The target is a DUF488 family protein from Methanobacterium.

Target sequence: MSYLMIKIKHVAQIPEKEDGFRILVDRPWPPQLSADSIKIDCWYKDLAPTKDLDIWFSKNRQKENEFKEKYHQELKNKKKLIDQIKFLERVKKTLTLIYISDEEINTIHYLKDFLDAKSRIIRKAPGRVHGS

Starting nanobody, numbered sequentially along the chain: QVQLVESGGGLVQAGGSLRLSCAASGLTFSDYAMGWFRQAPGKEREFVAAIFDDGTTFYADSVKGRFTISRDNSKNTQYLQMNSLKPEDTAVYYCAANEYFIFRPPEGYDYWGQGTQVTVSS

Here is the predicted structure of the unmutated complex.
């Protein structure tokens, strides 16, 4: 039974109290949507893949594993941001990552995989601040 | 070191207006998201408004249409224009800043001012 949970929801799914903090990762902010209309608590656009990686993947769409590895390498360079999002997870016990386009669904799962791996590394050190 | 200093609070009658300012030092304004929070006695600190480094703004439902957040890059200052004030707006108002884009949870903000009191009388 997991004490901490990261969920994934499409923006059209009904928000629930159990969602914890609801986080949008996409770039740019979706046109014609407001944070209140889709119940977004946080917008972490810098967790999205870089433009360079998106361009590379547009030319290499069959290379999903390589894309995942490149994306995880980008996330390793964003330690302060990852530590902050892990801290927010602990406050509410749950985070929900929100995606808008079906084209981004694999990317959001790769982000979840990365964040889940960080939880396994540190769960033996109670009371510690992430990234300290 | 980052320092945030609020000003512009005070006593105002219901229906009136106030403009709060938050002057920042030790940070380059364009590199931060700025937020306003408020805390009434006996209540938790709650989100009021945020303005992100790209100019995108967000508001709590309770203040939408009445409050406007803005910034002045030349003065390294953020503003909260509060119109049509109600007694329910009475609180200490806090300026907050974070290098990362967090707009609702107070736990995501690294820097805070000491607060300015706003009191709205009937």
């Amino acid at each position: 039974m997991s004490y901490l949970m990261i969920k994934i929801k499409h923006v059209a799914q009904i928000p629930e109290k159990e969602d914890g903090f609801r986080i949008l990762v996409d770039r740019p902010w979706p046109p014609q949507l407001s944070a209140d209309s889709i119940k977004i608590d946080c917008w972490y656009k810098d967790l999205a893949p870089t433009k360079d990686l998106d361009i590379w993947f547009s030319k290499n769409r069959q290379k999903e594993n390589e894309f995942k590895e490149k994306y995880h390498q980008e996330l390793k360079n964003k330690k302060k941001l990852i530590d902050q999002i892990k801290f927010l997870e602990r406050v509410k016990k749950t985070l929900t990552l929100i995606y808008i386009s079906d084209e981004e669904i694999n990317t959001i799962h790769y982000l979840k995989d990365f964040l889940d791996a960080k939880s396994r590394i540190i769960r033996k050190a109670p009371g510690r601040v992430h990234g300290s | 070191q980052v320092q945030l200093v609020e000003s512009g609070g005070g006593l105002v009658q219901a229906g009136g207006s106030l403009r709060l300012s938050c002057a920042a030092s030790g940070l380059t304004f364009s590199d931060y998201a700025m937020g306003w929070f408020r805390q009434a006695p006996g209540k938790e600190r709650e989100f009021v408004a945020a303005i992100f480094d790209d100019g995108t703004t967000f508001y709590a439902d309770s203040v939408k249409g009445r409050f406007t957040i803005s910034r002045d890059n030349s003065k390294n200052t953020q503003y909260l224009q509060m119109n049509s004030l109600k007694p329910e707006d009475t609180a200490v108002y806090y300026c907050a800043a974070n290098e990362y884009f967090i707009f609702r949870p107070p736990e995501g903000y690294d820097y805070w001012g000491q607060g300015t009191q706003v009191t709205v009388s009937s």

Every structure and outcome here is a computed prediction, untested by experiment.

Does Y59T/F101G/R104L leave the starting design's binding unchanged?

Prediction: No, binding rises sharply, and this becomes the template for the next step. The pose shifts. In CDR2, T59 forms backbone hydrogen bonds with target L33 and A35, where Y59 only grazed D36. In CDR3, G101 gives up phenylalanine's packing on target K45 and D46. L104 loses arginine's salt bridge to target D36 but keeps the backbone bond to D41. No single mutation can take the credit.

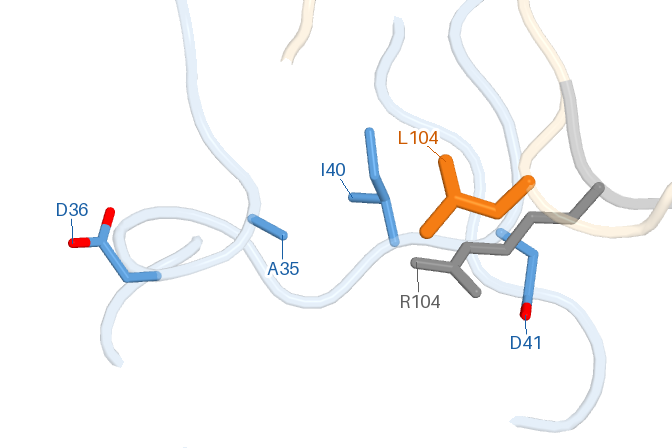
R104L beside target A35, D36, I40 and D41, with the old side chain gray, the new orange and the target blue. Only one of the repeated predictions is pictured each time, with dashes for its possible hydrogen bonds; a bond that most other predictions lack is treated as absent in the text.

Does F58V/N98R leave the target more firmly bound than the template does?

Prediction: Yes, more firmly, and both mutations join the template. In CDR2, V58 keeps target A35 and W43 from phenylalanine's broader footprint, while CDR3's R98 lightly brushes target Y44 and Q84. Framework F47 gains packing on target A35. The smaller valine may let the binder settle better, though neither mutation is tried alone.

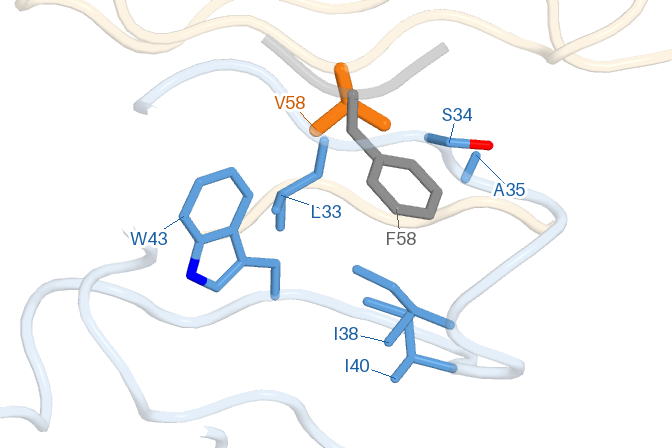
F58V with target L33, S34, A35, I40 and W43.

Would F52W/T56I, both in CDR2, help or hurt the interaction?

Prediction: Hurt, badly. W52 adds target Y44 to its contacts with W43 and K45, but I56 loses target P31, and T59 loses its backbone bond to target L33. The extra bulk may push CDR2 out of place.

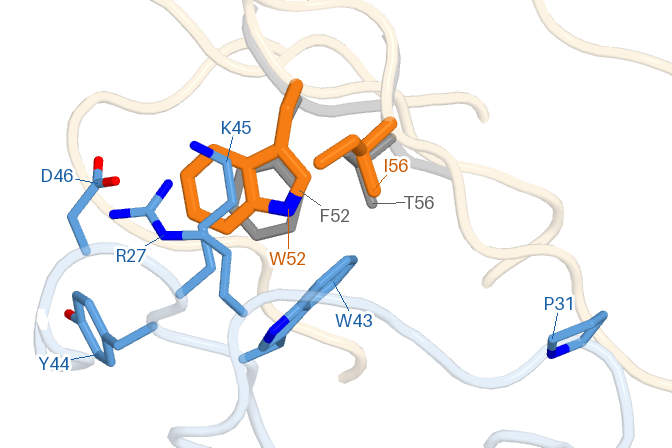
F52W/T56I with target P31, W43, Y44 and K45.

Would Y100F be considered an affinity-maturing mutation?

Prediction: No, affinity stays about flat, and the template keeps Y100. Either CDR3 ring rests against target Y44, K80 and L81, suggesting that the hydroxyl adds little.

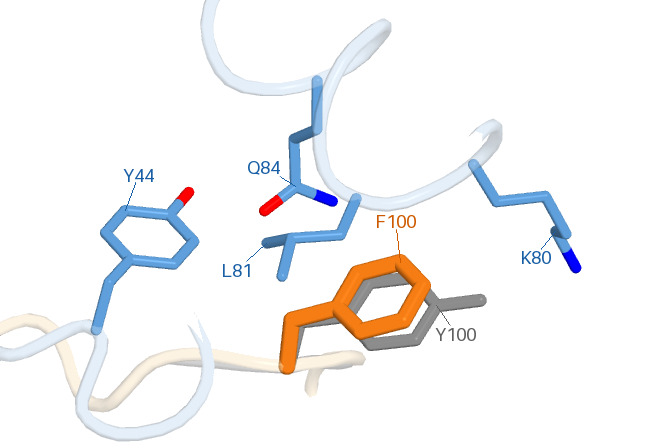
Y100F with target Y44, K80, L81 and Q84.

Does T59Q/E99R/I102W leave binding unchanged?

Prediction: No, binding falls steeply. Q59 lacks threonine's backbone bonds to target L33 and A35, and CDR3's R99 brings a positive charge near target K80. W102 gains packing on target A35 and I40 through C42, while binder F47 and V58 lose A35. Lost bonds, repulsion and crowding could each contribute.

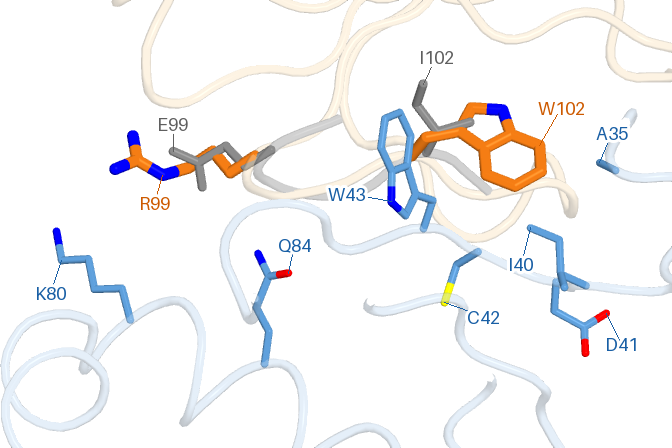
I102W and E99R with target A35, I40, D41, C42, W43 and K80.

Does R98T/P105L hold the target more firmly than the template?

Prediction: No, far less firmly. T98 loses arginine's light touch on target Y44 and Q84, while L105 lies against target D41 as proline did. These small differences hardly explain the drop, though proline may help shape CDR3.

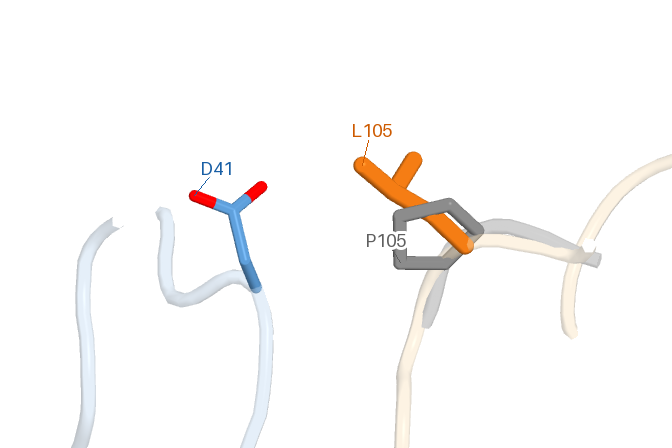
P105L beside target D41.

Would D54Y help or hurt the interaction?

Prediction: Hurt, severely, leaving no reliable binding pose. In CDR2, D54 forms a salt bridge with target K45, which a neutral, bulky tyrosine cannot replace. That charge pair probably anchors the loop.

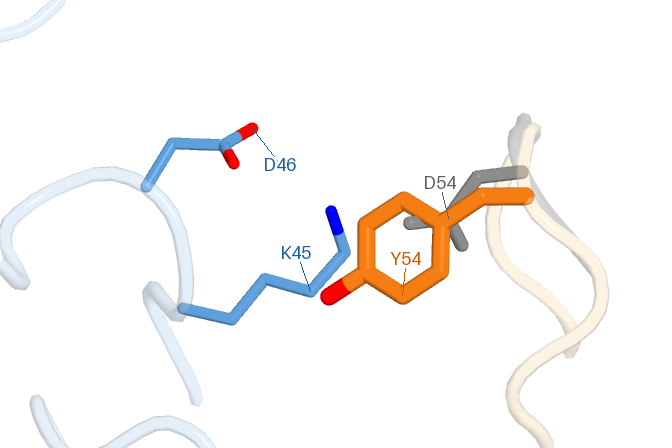
D54Y, laid onto the template's pose, with target K45 and D46.

Does L104T mature affinity?

Prediction: No, it erodes affinity heavily. T104 keeps the backbone bond to target D41 and adds another hydrogen bond there, but loses leucine's packing on target A35 and I40. Binder T59 also loses its backbone bonds. Nonpolar contact seems worth more here than an extra polar bond.

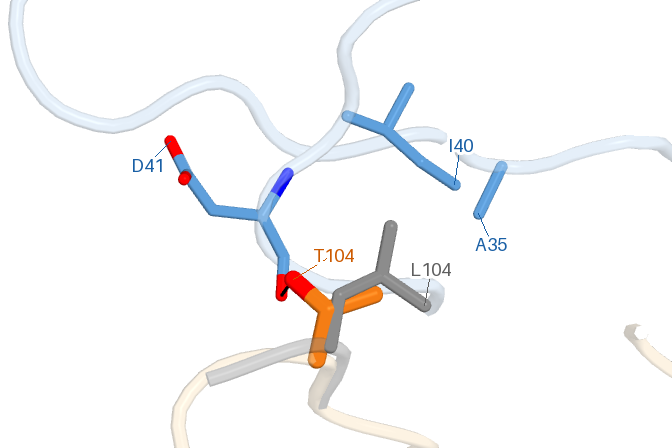
L104T with target A35, I40 and D41.

Does T56G/Y100F/G101F leave binding unchanged?

Prediction: No, binding goes far down. G56 loses threonine's packing on target W43 and scarcely reaches P31. F101 now lies against target Y44, L81 and Q84, while position 100 loses Y44. Since Y100F alone changes little, suspicion falls on the other two mutations.

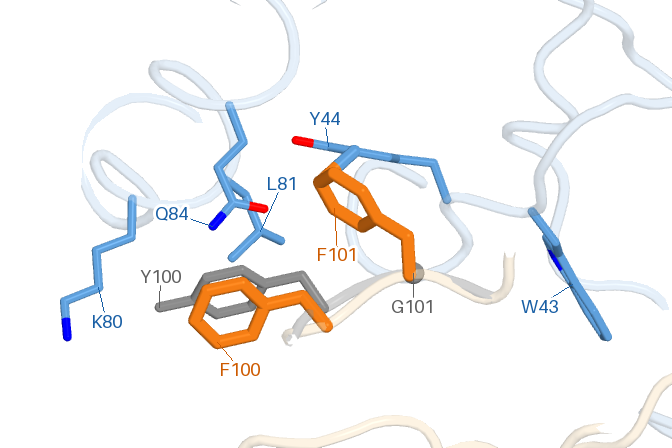
Y100F and G101F with target W43, Y44, K80, L81 and Q84.

Is the target held more firmly with F52E/L104E?

Prediction: No, much less firmly, and no dependable pose emerges. In the template, F52 covers target W43 and K45, and L104 covers target A35 and I40. Glutamates probably suit this largely nonpolar packing poorly, and E104 may also be repelled by target D41.

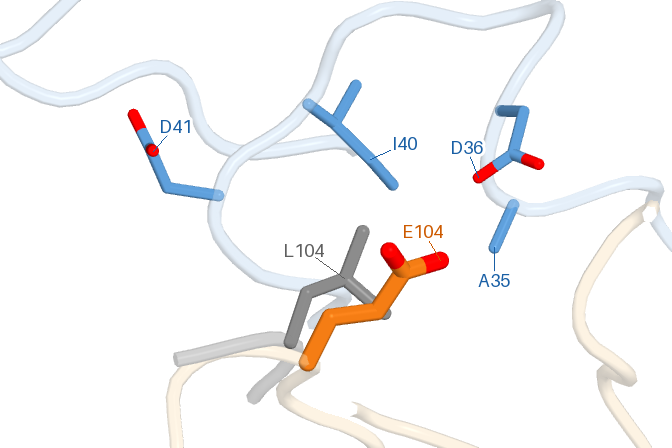
L104E, laid onto the template's pose, with target A35, D36, I40 and D41.

Would V58F/G101F help or hurt?

Prediction: Hurt, greatly, and the binder cannot be placed with confidence. Large rings replace V58, against target A35 and W43, and G101, close to target W43 and Y44. The starting design has both phenylalanines, but the shifted pose may lack room for them.

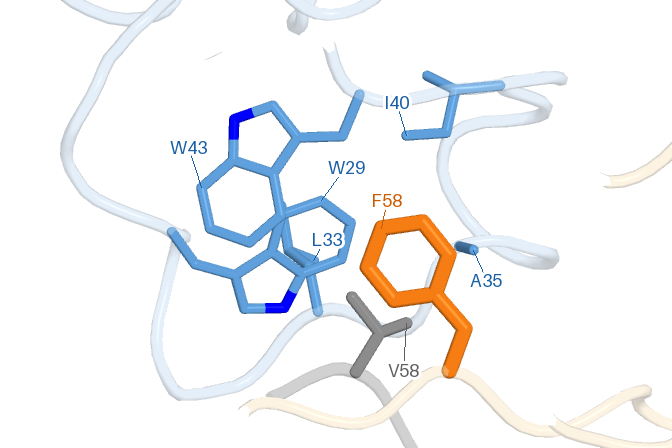
V58F with target W29, L33, A35, I40 and W43.

Would Y100F/G101F count as affinity maturation?

Prediction: No, affinity erodes sharply. F101 presses on target C42, Y44 and Q84, while position 100 again loses Y44 and binder F47 and V58 lose target A35. With Y100F roughly neutral alone, G101F is the likely cause, despite its added contacts.

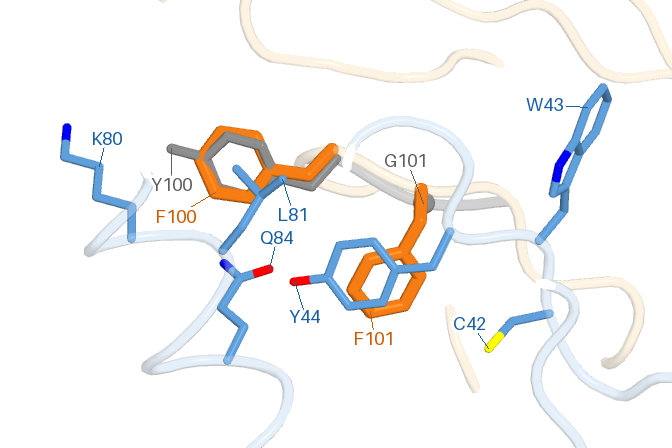
Y100F/G101F with target C42, W43, Y44, K80, L81 and Q84.

Does T56D leave binding unchanged?

Prediction: No, binding goes up, and D56 joins the template. Aspartate keeps threonine's packing on target P31 and W43 and adds a salt bridge to K45. That lysine now pairs with both binder D54 and D56, which plausibly explains the gain.

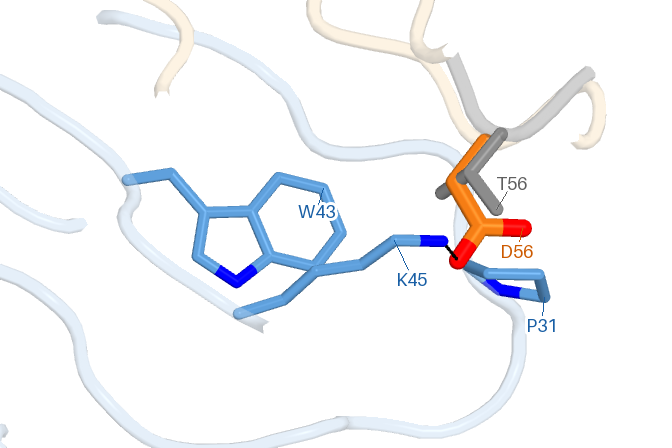
T56D with target P31, W43 and K45.

Does D54K/E99I/I102L grip the target more firmly than the template?

Prediction: No, far less firmly, with no trustworthy pose. The mutations remove the template's salt bridges from D54 to target K45 and from E99 to target K80, and alter a residue whose backbone bonds to target W43. Charge reversal at 54 is a likely culprit, given the D54Y result, but is not isolated.

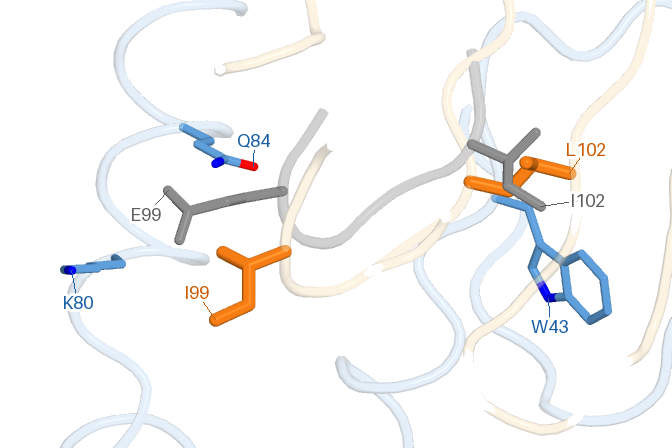
I102L and E99I with target W43, K80 and Q84.

Would G101L help or hurt the interaction?

Prediction: Hurt, considerably. Leucine settles against target Y44, which glycine only skims, but binder R98, Y100 and F103 all lose their contacts with that tyrosine. Like phenylalanine, it seems to displace its neighbors; glycine may also permit a favorable loop shape.

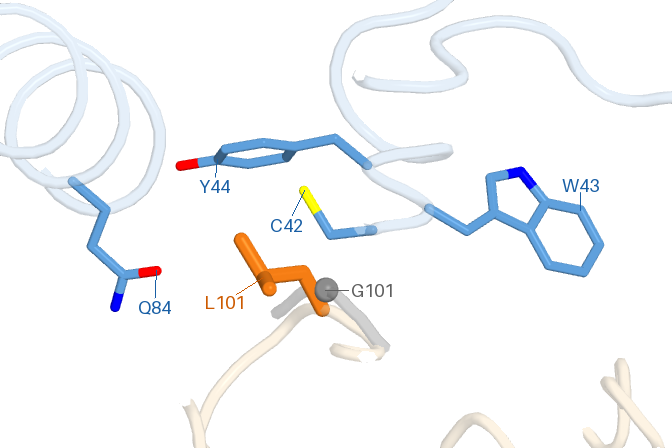
G101L with target C42, W43, Y44 and Q84.

The best design overall carries T56D/F58V/Y59T/N98R/F101G/R104L and is predicted to bind far better than the start, with a confidently modelled interface.

Final sequence: QVQLVESGGGLVQAGGSLRLSCAASGLTFSDYAMGWFRQAPGKEREFVAAIFDDGDTVTADSVKGRFTISRDNSKNTQYLQMNSLKPEDTAVYYCAAREYGIFLPPEGYDYWGQGTQVTVSS

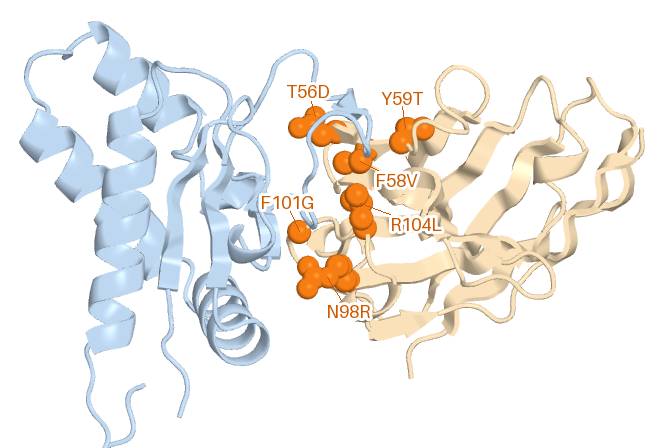
The final complex, with the target pale blue, the binder pale orange and side chains that differ from the start as orange spheres.

Against this target, the predictions favor backbone pairing supported by closely fitted side chains. Binder T57 and T59 pair with target P31, L33 and A35, while I102 and L104 pair with target W43 and D41. Aspartates at binder 54 and 56 suit target K45, and E99 complements target K80.

For packing, they favor F52 and a compact V58 on target W43, a nonpolar L104 by target A35, and tyrosine or phenylalanine at 100 against target Y44, K80 and L81. Glycine at 101 appears to leave room for binder R98, Y100 and F103 to reach target Y44.

They disfavor bulk at binder 101, polar residues at 104 and loss of the acid at 54. Less certainly, they argue against larger residues at 52, 58 and 102, and against positive charges facing the target's lysines.